A tryptophan on a helix lies amid leucines and a methionine at this site on a bacteriocin biosynthesis cyclodehydratase domain-containing protein from Tessaracoccus. The binder is a 71-residue minibinder. Nothing here is measured: structures and binding effects alike are computational predictions.

Target: MLTAMHSGADVRVVGAQHRTTVVARALATGGLHCRCLTPGEATRRPGSILGAHIIVWAFPPGSHPTIEAEGYASGAIGCYAHWGSESAEVGPITVEGAGPCPACLHASPAEPGDHTDPLLGMWAAALAALQCDALLRTGRSELIGASWRWRLGAPGLALARWPGRCDCRAVECGQL

Starting binder: MKSTMEQIYEEFDRLEKEYPEVEEFSKYREGRKKYEEAVEKGEDPEDDVVEALFDMFSKIAEVLNKIAEKQ

In silico complex, binder last:
Amino acid sequence: MLTAMHSGADVRVVGAQHRTTVVARALATGGLHCRCLTPGEATRRPGSILGAHIIVWAFPPGSHPTIEAEGYASGAIGCYAHWGSESAEVGPITVEGAGPCPACLHASPAEPGDHTDPLLGMWAAALAALQCDALLRTGRSELIGASWRWRLGAPGLALARWPGRCDCRAVECGQL
Amino acid sequence: MKSTMEQIYEEFDRLEKEYPEVEEFSKYREGRKKYEEAVEKGEDPEDDVVEALFDMFSKIAEVLNKIAEKQ
């Protein structure tokens, strides 16, 4: 079954252009091609994200709830990857029936900001690209319902799990 | 104040002591050495330094995958 995953997989990266460029470069280094979209493009043209195997959301969960929900409902695997000047996070990965859906993710309010650390961005992009490769080859990832979080200073790296909302009504939600 | 790269190096040194059984640390060390050599070569192609850096971060990601499997 897993070896039937095809080459030419359809990966889309949605986010601000400077972020999607970094993710696309990490994917390309691993031999994966992608299409990059801004959130505005994805919102104005919902067909632009339909049919993707994986969508990388280069922003925190809940930043663009409508397109996040549309991607999930269309069957795309979601992978969040975002970073700022002092922190980065990769995950959670959303898969229909496995772990919380996008509507159940309760992201803390994130300060929007244009200031980012380039090394944190490359770290996040590389980790996200590796998850995409693993998902396409095996259908598995340790980040389904979980994230690697890095905050410069203390604490360092942490693996965090995302509980679902107890009041979620989505049939496809696989709350943890 | 330590740079981001110094903090990355320190964190993975600490993780290596905590998870000595994770074989992927050897790949990280090789990737780190290759990246540091690319930086030392100086002004030549910026893309070679960036590629080496992404390669090192891919090895870091492999280490993190193995650590996550153990939790």
């Amino acid at each position: 079954m897993l070896t039937a995953m095809h080459s030419g997989a359809d990966v889309r990266v949605v986010g601000a252009q400077h972020r999607t460029t970094v993710v696309a470069r990490a994917l390309a280094t691993g031999g994966l091609h992608c299409r990059c979209l801004t959130p505005g493009e994805a919102t104005r043209r919902p067909g632009s994200i339909l049919g993707a195997h994986i969508i990388v959301w280069a922003f925190p969960p809940g930043s663009h709830p409508t397109i996040e929900a549309e991607g999930y409902a269309s069957g795309a695997i979601g992978c969040y990857a975002h970073w700022g000047s002092e922190s980065a996070e990769v995950g959670p990965i959303t898969v229909e029936g496995a772990g919380p859906c996008p509507a159940c993710l309760h992201a803390s309010p994130a300060e929007p900001g244009d200031h980012t650390d380039p090394l944190l961005g490359m770290w996040a992009a590389a980790l996200a690209a590796l998850q995409c490769d693993a998902l396409l080859r095996t259908g598995r990832s340790e980040l389904i319902g979980a994230s690697w979080r890095w905050r410069l200073g203390a604490p360092g790296l942490a693996l965090a799990r995302w509980p679902g909302r107890c009041d979620c009504r989505a049939v496809e939600c696989g709350q943890l | 104040m330590k740079s981001t790269m110094e903090q990355i190096y320190e964190e993975f040194d600490r993780l290596e002591k905590e998870y000595p059984e994770v074989e992927e640390f050897s790949k990280y060390r090789e990737g780190r050495k290759k990246y540091e050599e690319a930086v030392e070569k100086g002004e030549d192609p910026e893309d070679d330094v960036v590629e080496a850096l992404f390669d090192m971060f891919s090895k870091i990601a492999e280490v993190l995958n193995k650590i996550a499997e153990k939790q």

That tryptophan is the target's Trp123, and the binder approaches it and its neighbours with helices 1 and 3. Each mutant is made from, and compared with, the incumbent, the best design so far.

## Mutant 1: Thr4→Leu

The Thr4→Leu variant shows much poorer predicted binding. On helix 1, threonine hydrogen-bonds to the target's Asp117 and rests against Leu119 and Leu152. Leucine adds the target's Leu120 and Trp150 but loses Asp117, while binder residues 7, 11 and 64 also shed contacts. Extra hydrophobic surface apparently cannot replace a small side chain with a hydroxyl.

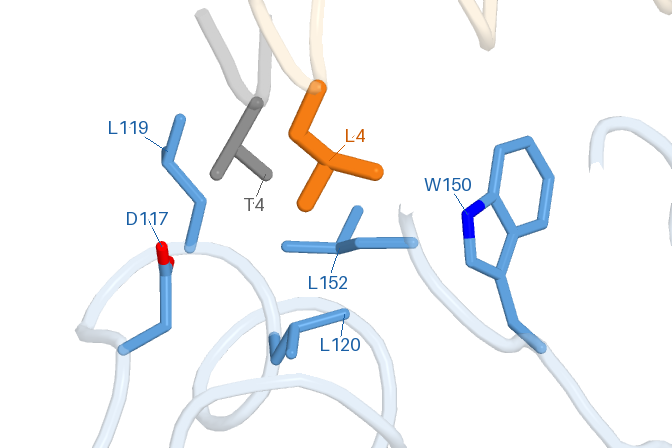
Thr4→Leu beside Asp117, Leu119, Leu120, Trp150 and Leu152, with the old side chain gray, the new one orange and target residues blue. The close-ups each come from a single predicted structure, whose polar contacts are dashed; only those that persist from model to model count as bonds in the text.

## Mutant 2: Glu11→Phe, Glu62→Tyr, Leu64→Gln

These substitutions severely compromise predicted affinity. The mutant cannot be placed reliably, so only the old contacts guide us. Glu11 hydrogen-bonds to the target's Leu157 backbone, which a phenyl ring cannot do, and Leu64 nestles among the target's Trp123, Trp148 and Leu157, an awkward place for an amide. Glu62 only grazes the target.

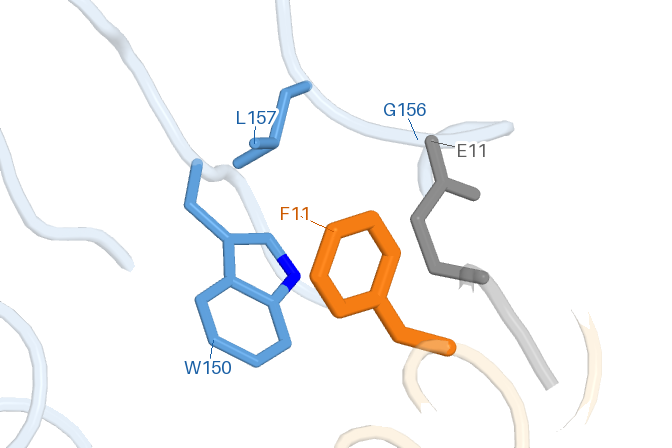
Glu11→Phe with the target's Trp150, Gly156 and Leu157.

## Mutant 3: Ile8→Pro, Ala61→Met, Ile67→Leu

Swap these in and the modelled binder ends up far weaker. Ala61 fits against the target's Leu127 and Leu130; methionine leaves Leu130 and reaches Trp123, Trp148 and Leu157, possibly crowding the binder's Leu64, which loses Trp123. Leu67 lets go of the target's Trp148. Pro8 still meets the target's Trp150 but probably strains helix 1.

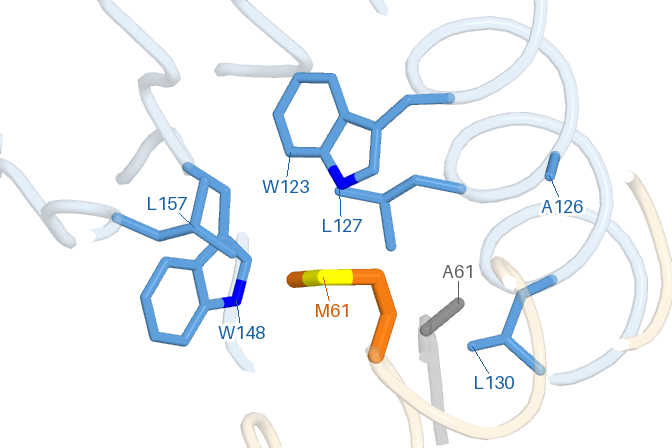
Ala61→Met among the target's Trp123, Leu127, Leu130, Trp148 and Leu157.

## Mutant 4: Gln7→Met, Phe54→Gly, Asn65→Ser

This change seems to hurt predicted binding badly. Phe54 spans the target's Arg25, Ala26 and Met122, whereas glycine scarcely reaches Met122, and the binder's Asp47 and Val50 lose Arg25 too. Met7 drops a hydrogen bond to the target's Gly153 backbone, and Ser65 trades the target's Gln131 for Glu142. The missing ring is my main suspect, though it is not tested alone.

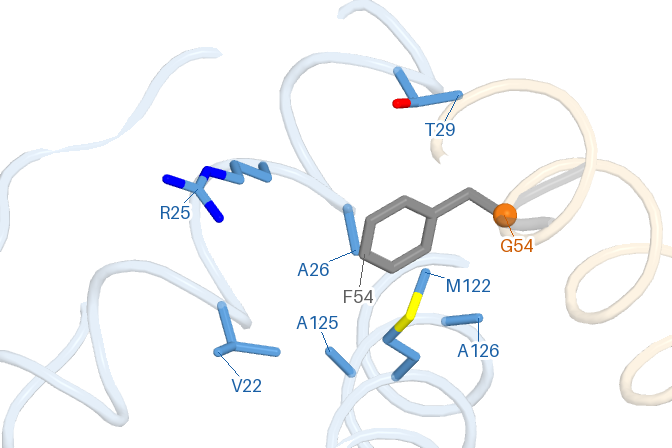
Phe54→Gly with target residues including Arg25, Ala26 and Met122.

## Mutant 5: Thr4→Ile, Asn65→Glu, Gln71→Arg

With these substitutions, predicted binding suffers greatly. No trustworthy arrangement emerges. Isoleucine keeps threonine's branching but lacks its hydroxyl for the target's Asp117. Glu65 replaces the amide bonded to the target's Gln131 and may bring negative charge near Glu142, while Arg71 puts a charge where glutamine touches the target's Leu159.

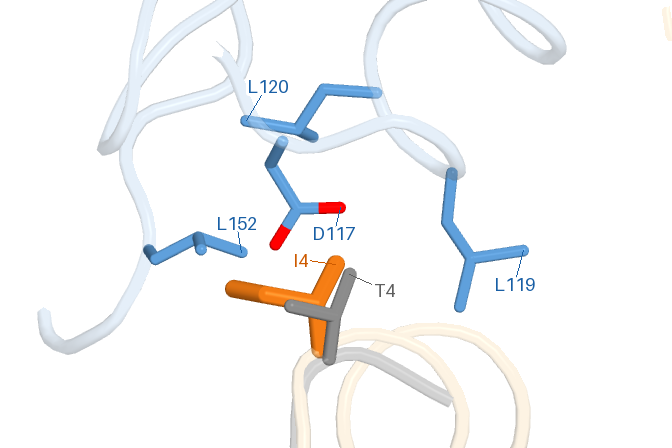
Thr4→Ile, laid onto the earlier design's pose, with the target's Asp117, Leu119, Leu120 and Leu152.

## Mutant 6: Thr4→Ile, Ala61→Gln, Leu64→Tyr

The model's verdict on this trio is heavily impaired binding. The docking is again uncertain. Besides removing the hydroxyl at position 4, the mutant enlarges two helix 3 residues facing the target's tryptophans and leucines, where there may be little room for bulk or polar groups.

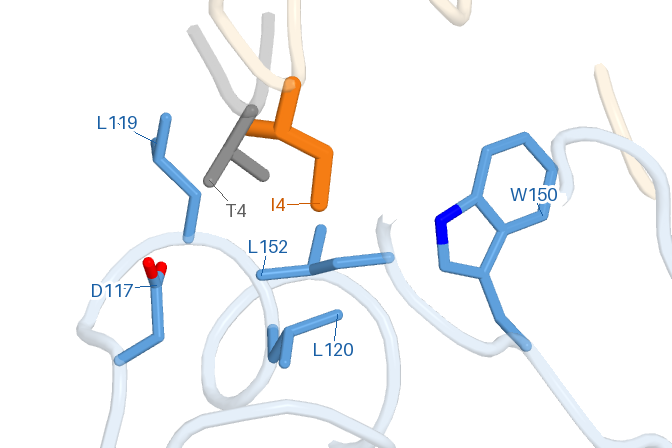
Thr4→Ile near the target's Asp117, Leu119, Leu120, Trp150 and Leu152.

## Mutant 7: Leu53→Lys, Ala68→Leu, Gln71→His

This variant shows far poorer computed binding. Its placement is unresolved, so the reasons are conjecture. Lys53 brings charge to a spot where leucine lies against the target's Leu119 and Met122. Leu68 may overfill alanine's space beside the target's Glu142 and Trp148, and the effect of His71 on the Leu159 contact is unknown.

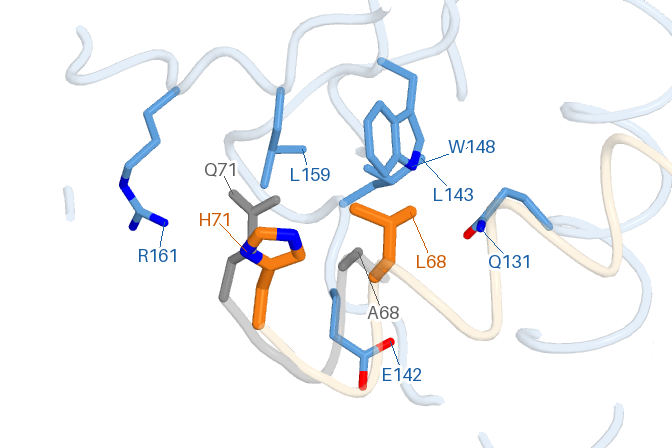
Ala68→Leu and Gln71→His with target residues including Glu142, Trp148 and Leu159.

## Mutant 8: Phe57→Val

The Phe57→Val substitution sharply compromises predicted affinity. Phenylalanine, on helix 3, covers the target's Leu119, Met122 and Trp123; with valine, the model finds no convincing complex. Since nothing else changes, this is good evidence that being hydrophobic is not enough here. The ring's reach and flat shape probably matter.

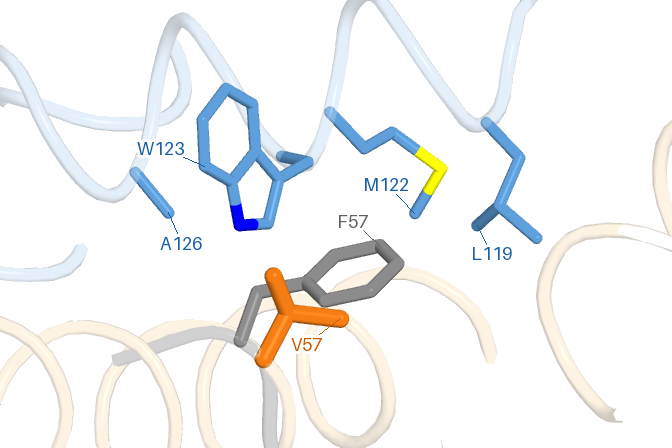
Phe57→Val facing the target's Leu119, Met122, Trp123 and Ala126.

## Mutant 9: Met5→Ile, Leu53→Met, Phe57→Tyr

Make these swaps and the binder is expected to be much weaker. Ile5 largely withdraws from the target's Leu119, while Met53 preserves leucine's contacts. Tyr57 keeps the target's Met122 and Trp123, adds Ala126, and exchanges packing against Leu119 for a hydrogen bond to its backbone. Burying that hydroxyl may be costly, but the contacts do not clearly explain so large a drop.

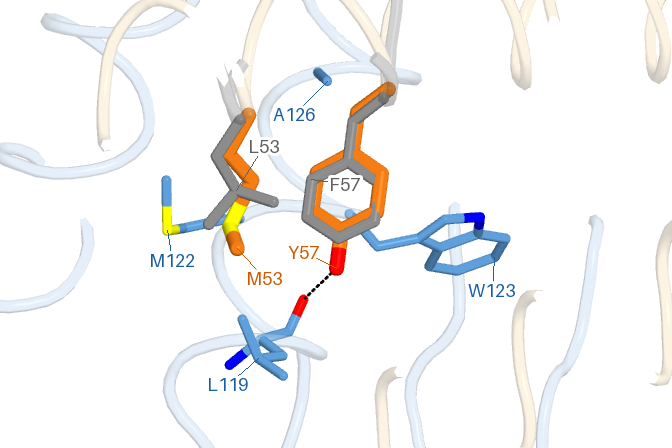
Phe57→Tyr and Leu53→Met with the target's Leu119, Met122, Trp123 and Ala126.

## Mutant 10: Glu62→His

The Glu62→His change seems to help predicted binding. Glutamate, on helix 3, only brushes the target's Leu130, whereas histidine settles against it. A mostly neutral ring is a plausible partner for leucine, though the structural difference is small. This mutant becomes the incumbent.

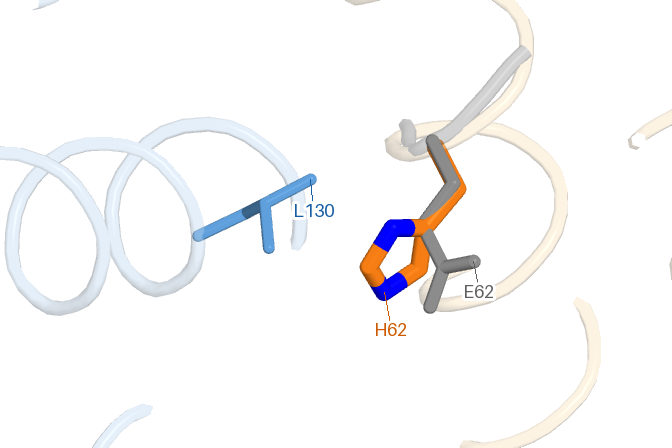
Glu62→His beside the target's Leu130.

## Mutant 11: Glu51→Asp, Ile60→Gln, Gln71→Leu

As for these substitutions, predicted binding improves. Glu51 has no lasting partner on the target, but the shorter Asp51 joins Asp47 in salt-bridging the target's Arg25. Gln60 hydrogen-bonds to the target's Trp123, which isoleucine merely skims. At the binder's tail, Leu71 keeps the contact with the target's Leu159 and matches it better chemically.

Elsewhere, the binder's Thr4 gains Leu120, while its Leu53 and Phe57 lose Leu119. The credit cannot be divided, and all three substitutions are carried forward with His62.

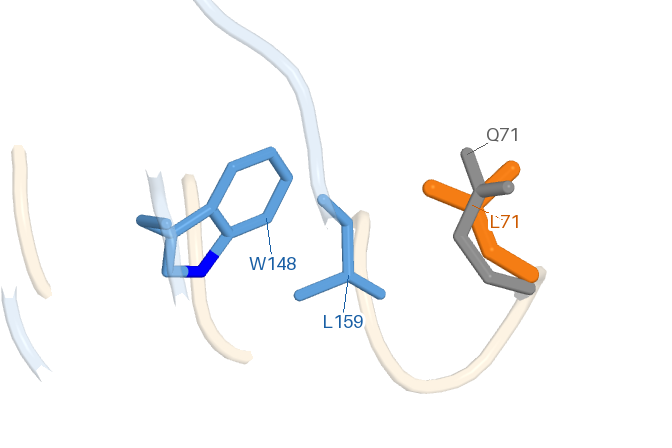
Gln71→Leu with the target's Trp148 and Leu159.

## Mutant 12: Asp47→Pro, Leu53→Glu, Phe57→Ile

The model returns greatly impaired binding for this combination. Pro47 forfeits a salt bridge to the target's Arg25, and Glu53 sets a carboxylate against the target's nonpolar Met122. Ile57 still touches the target's Met122 and Trp123 and adds Ala126, but touching the same residues need not mean filling the space as a ring does.

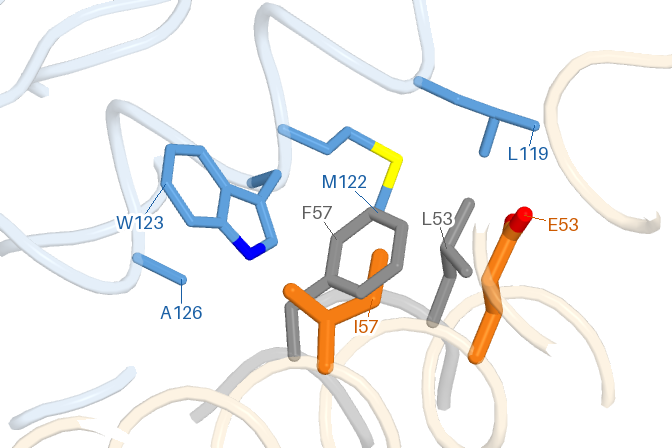
Phe57→Ile and Leu53→Glu with the target's Leu119, Met122, Trp123 and Ala126.

## Mutant 13: Ile8→Thr, Ala61→Glu, Ala68→Val

This variant shows much poorer modelled binding. No dependable complex is found. Thr8 offers less hydrocarbon to the target's Trp150, Glu61 would put charge against the target's Leu127 and Leu130, and Val68 adds branching beside Trp148. Every enlargement of either alanine has accompanied a large predicted loss, though always alongside other substitutions.

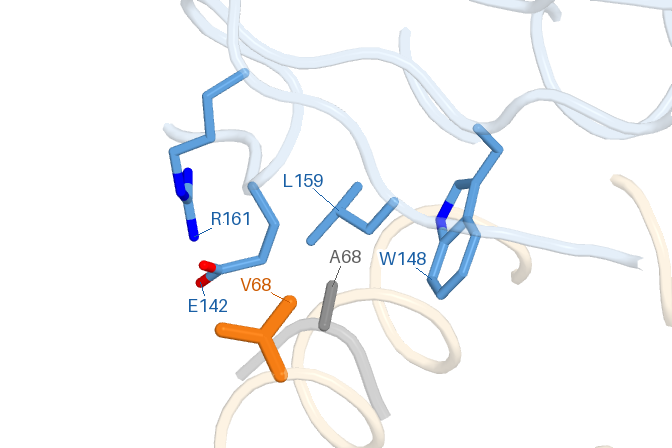
Ala68→Val, laid onto the earlier design's pose, with the target's Glu142, Trp148, Leu159 and Arg161.

## Mutant 14: Gln7→Val

The Gln7→Val substitution essentially spares predicted affinity. Valine keeps the contact with the target's Leu152 but gives up glutamine's hydrogen bond to the Gly153 backbone. That bond looks dispensable, which suggests its loss is not the main trouble in mutant 4. The incumbent keeps Gln7.

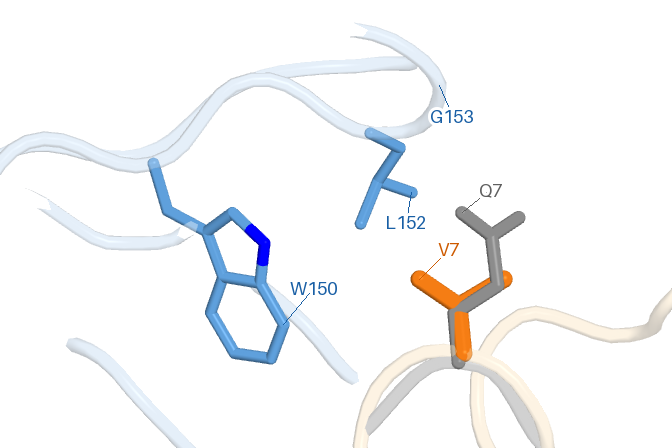
Gln7→Val near the target's Trp150, Leu152 and Gly153.

## Mutant 15: Ile8→Leu, Leu15→Phe, Gln60→Pro

Swap in these residues and the binder ends up far weaker in the prediction. Its position on the target is uncertain. Pro60 removes the amide that bonds to the target's Trp123 and probably kinks helix 3. Leu8 reshapes the side chain facing the target's Trp150, and Phe15 adds bulk where leucine only just reaches Leu157.

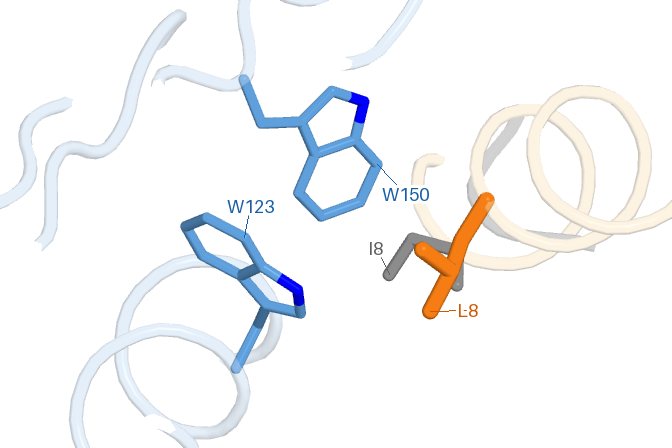
Ile8→Leu with the target's Trp123 and Trp150.

## Mutant 16: His62→Glu

The His62→Glu change seems to do next to nothing to predicted binding. Glutamate now lies against the target's Leu130, as histidine does. The earlier advantage of histidine may therefore depend on the surrounding sequence, and the contacts do not say why. The incumbent stays.

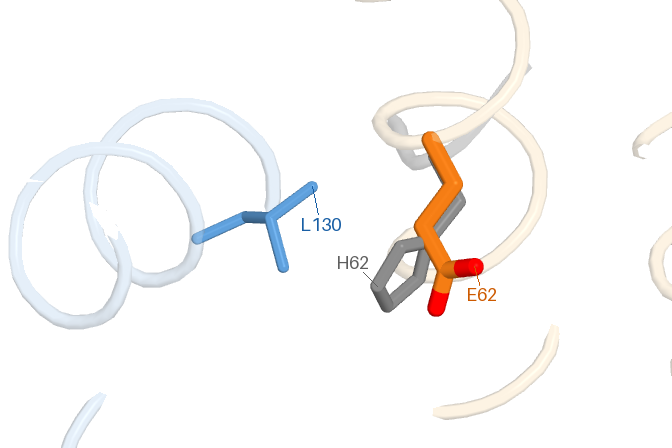
His62→Glu beside the target's Leu130.

## What the predictions favor

The best design is mutant 11, carrying Glu51→Asp, Ile60→Gln, Glu62→His and Gln71→Leu. It is predicted to bind far better than the start, with a confidently modelled interface.

Final binder: MKSTMEQIYEEFDRLEKEYPEVEEFSKYREGRKKYEEAVEKGEDPEDDVVDALFDMFSKQAHVLNKIAEKL

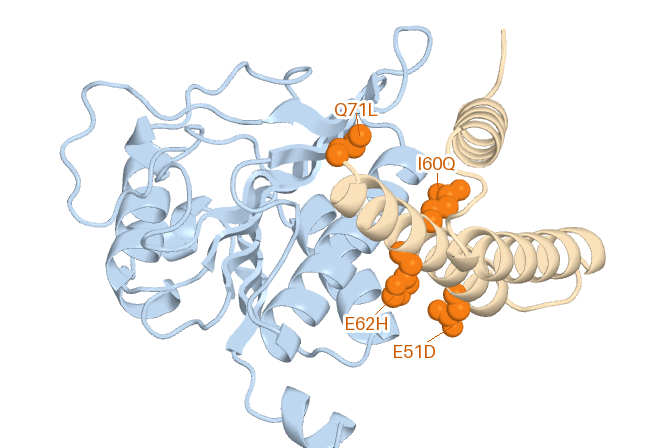
The whole final complex, with the target pale blue, the binder pale orange and side chains that differ from the start as orange spheres.

The predictions favor a hydrophobic centre on helix 3: Phe57 against the target's Met122 and Trp123, Phe54 across Arg25, Ala26 and Met122, and Leu64 among Trp123, Trp148 and Leu157. On helix 1, they favor Ile8 against the target's Trp150 and a small hydroxyl-bearing residue at 4 for Asp117. Single substitutions support Thr4 and Phe57; the others rest on combined changes.

Around that centre, the favored set includes aspartates at 47 and 51 for the target's Arg25, Gln60 for Trp123 and Leu71 for Leu159. Position 7 tolerates valine, and 62 accepts histidine or glutamate in the final background. The predictions argue against enlarging Ala61 or Ala68, shrinking the phenylalanines, putting charge at 53 or 61, and placing proline within either contacting helix.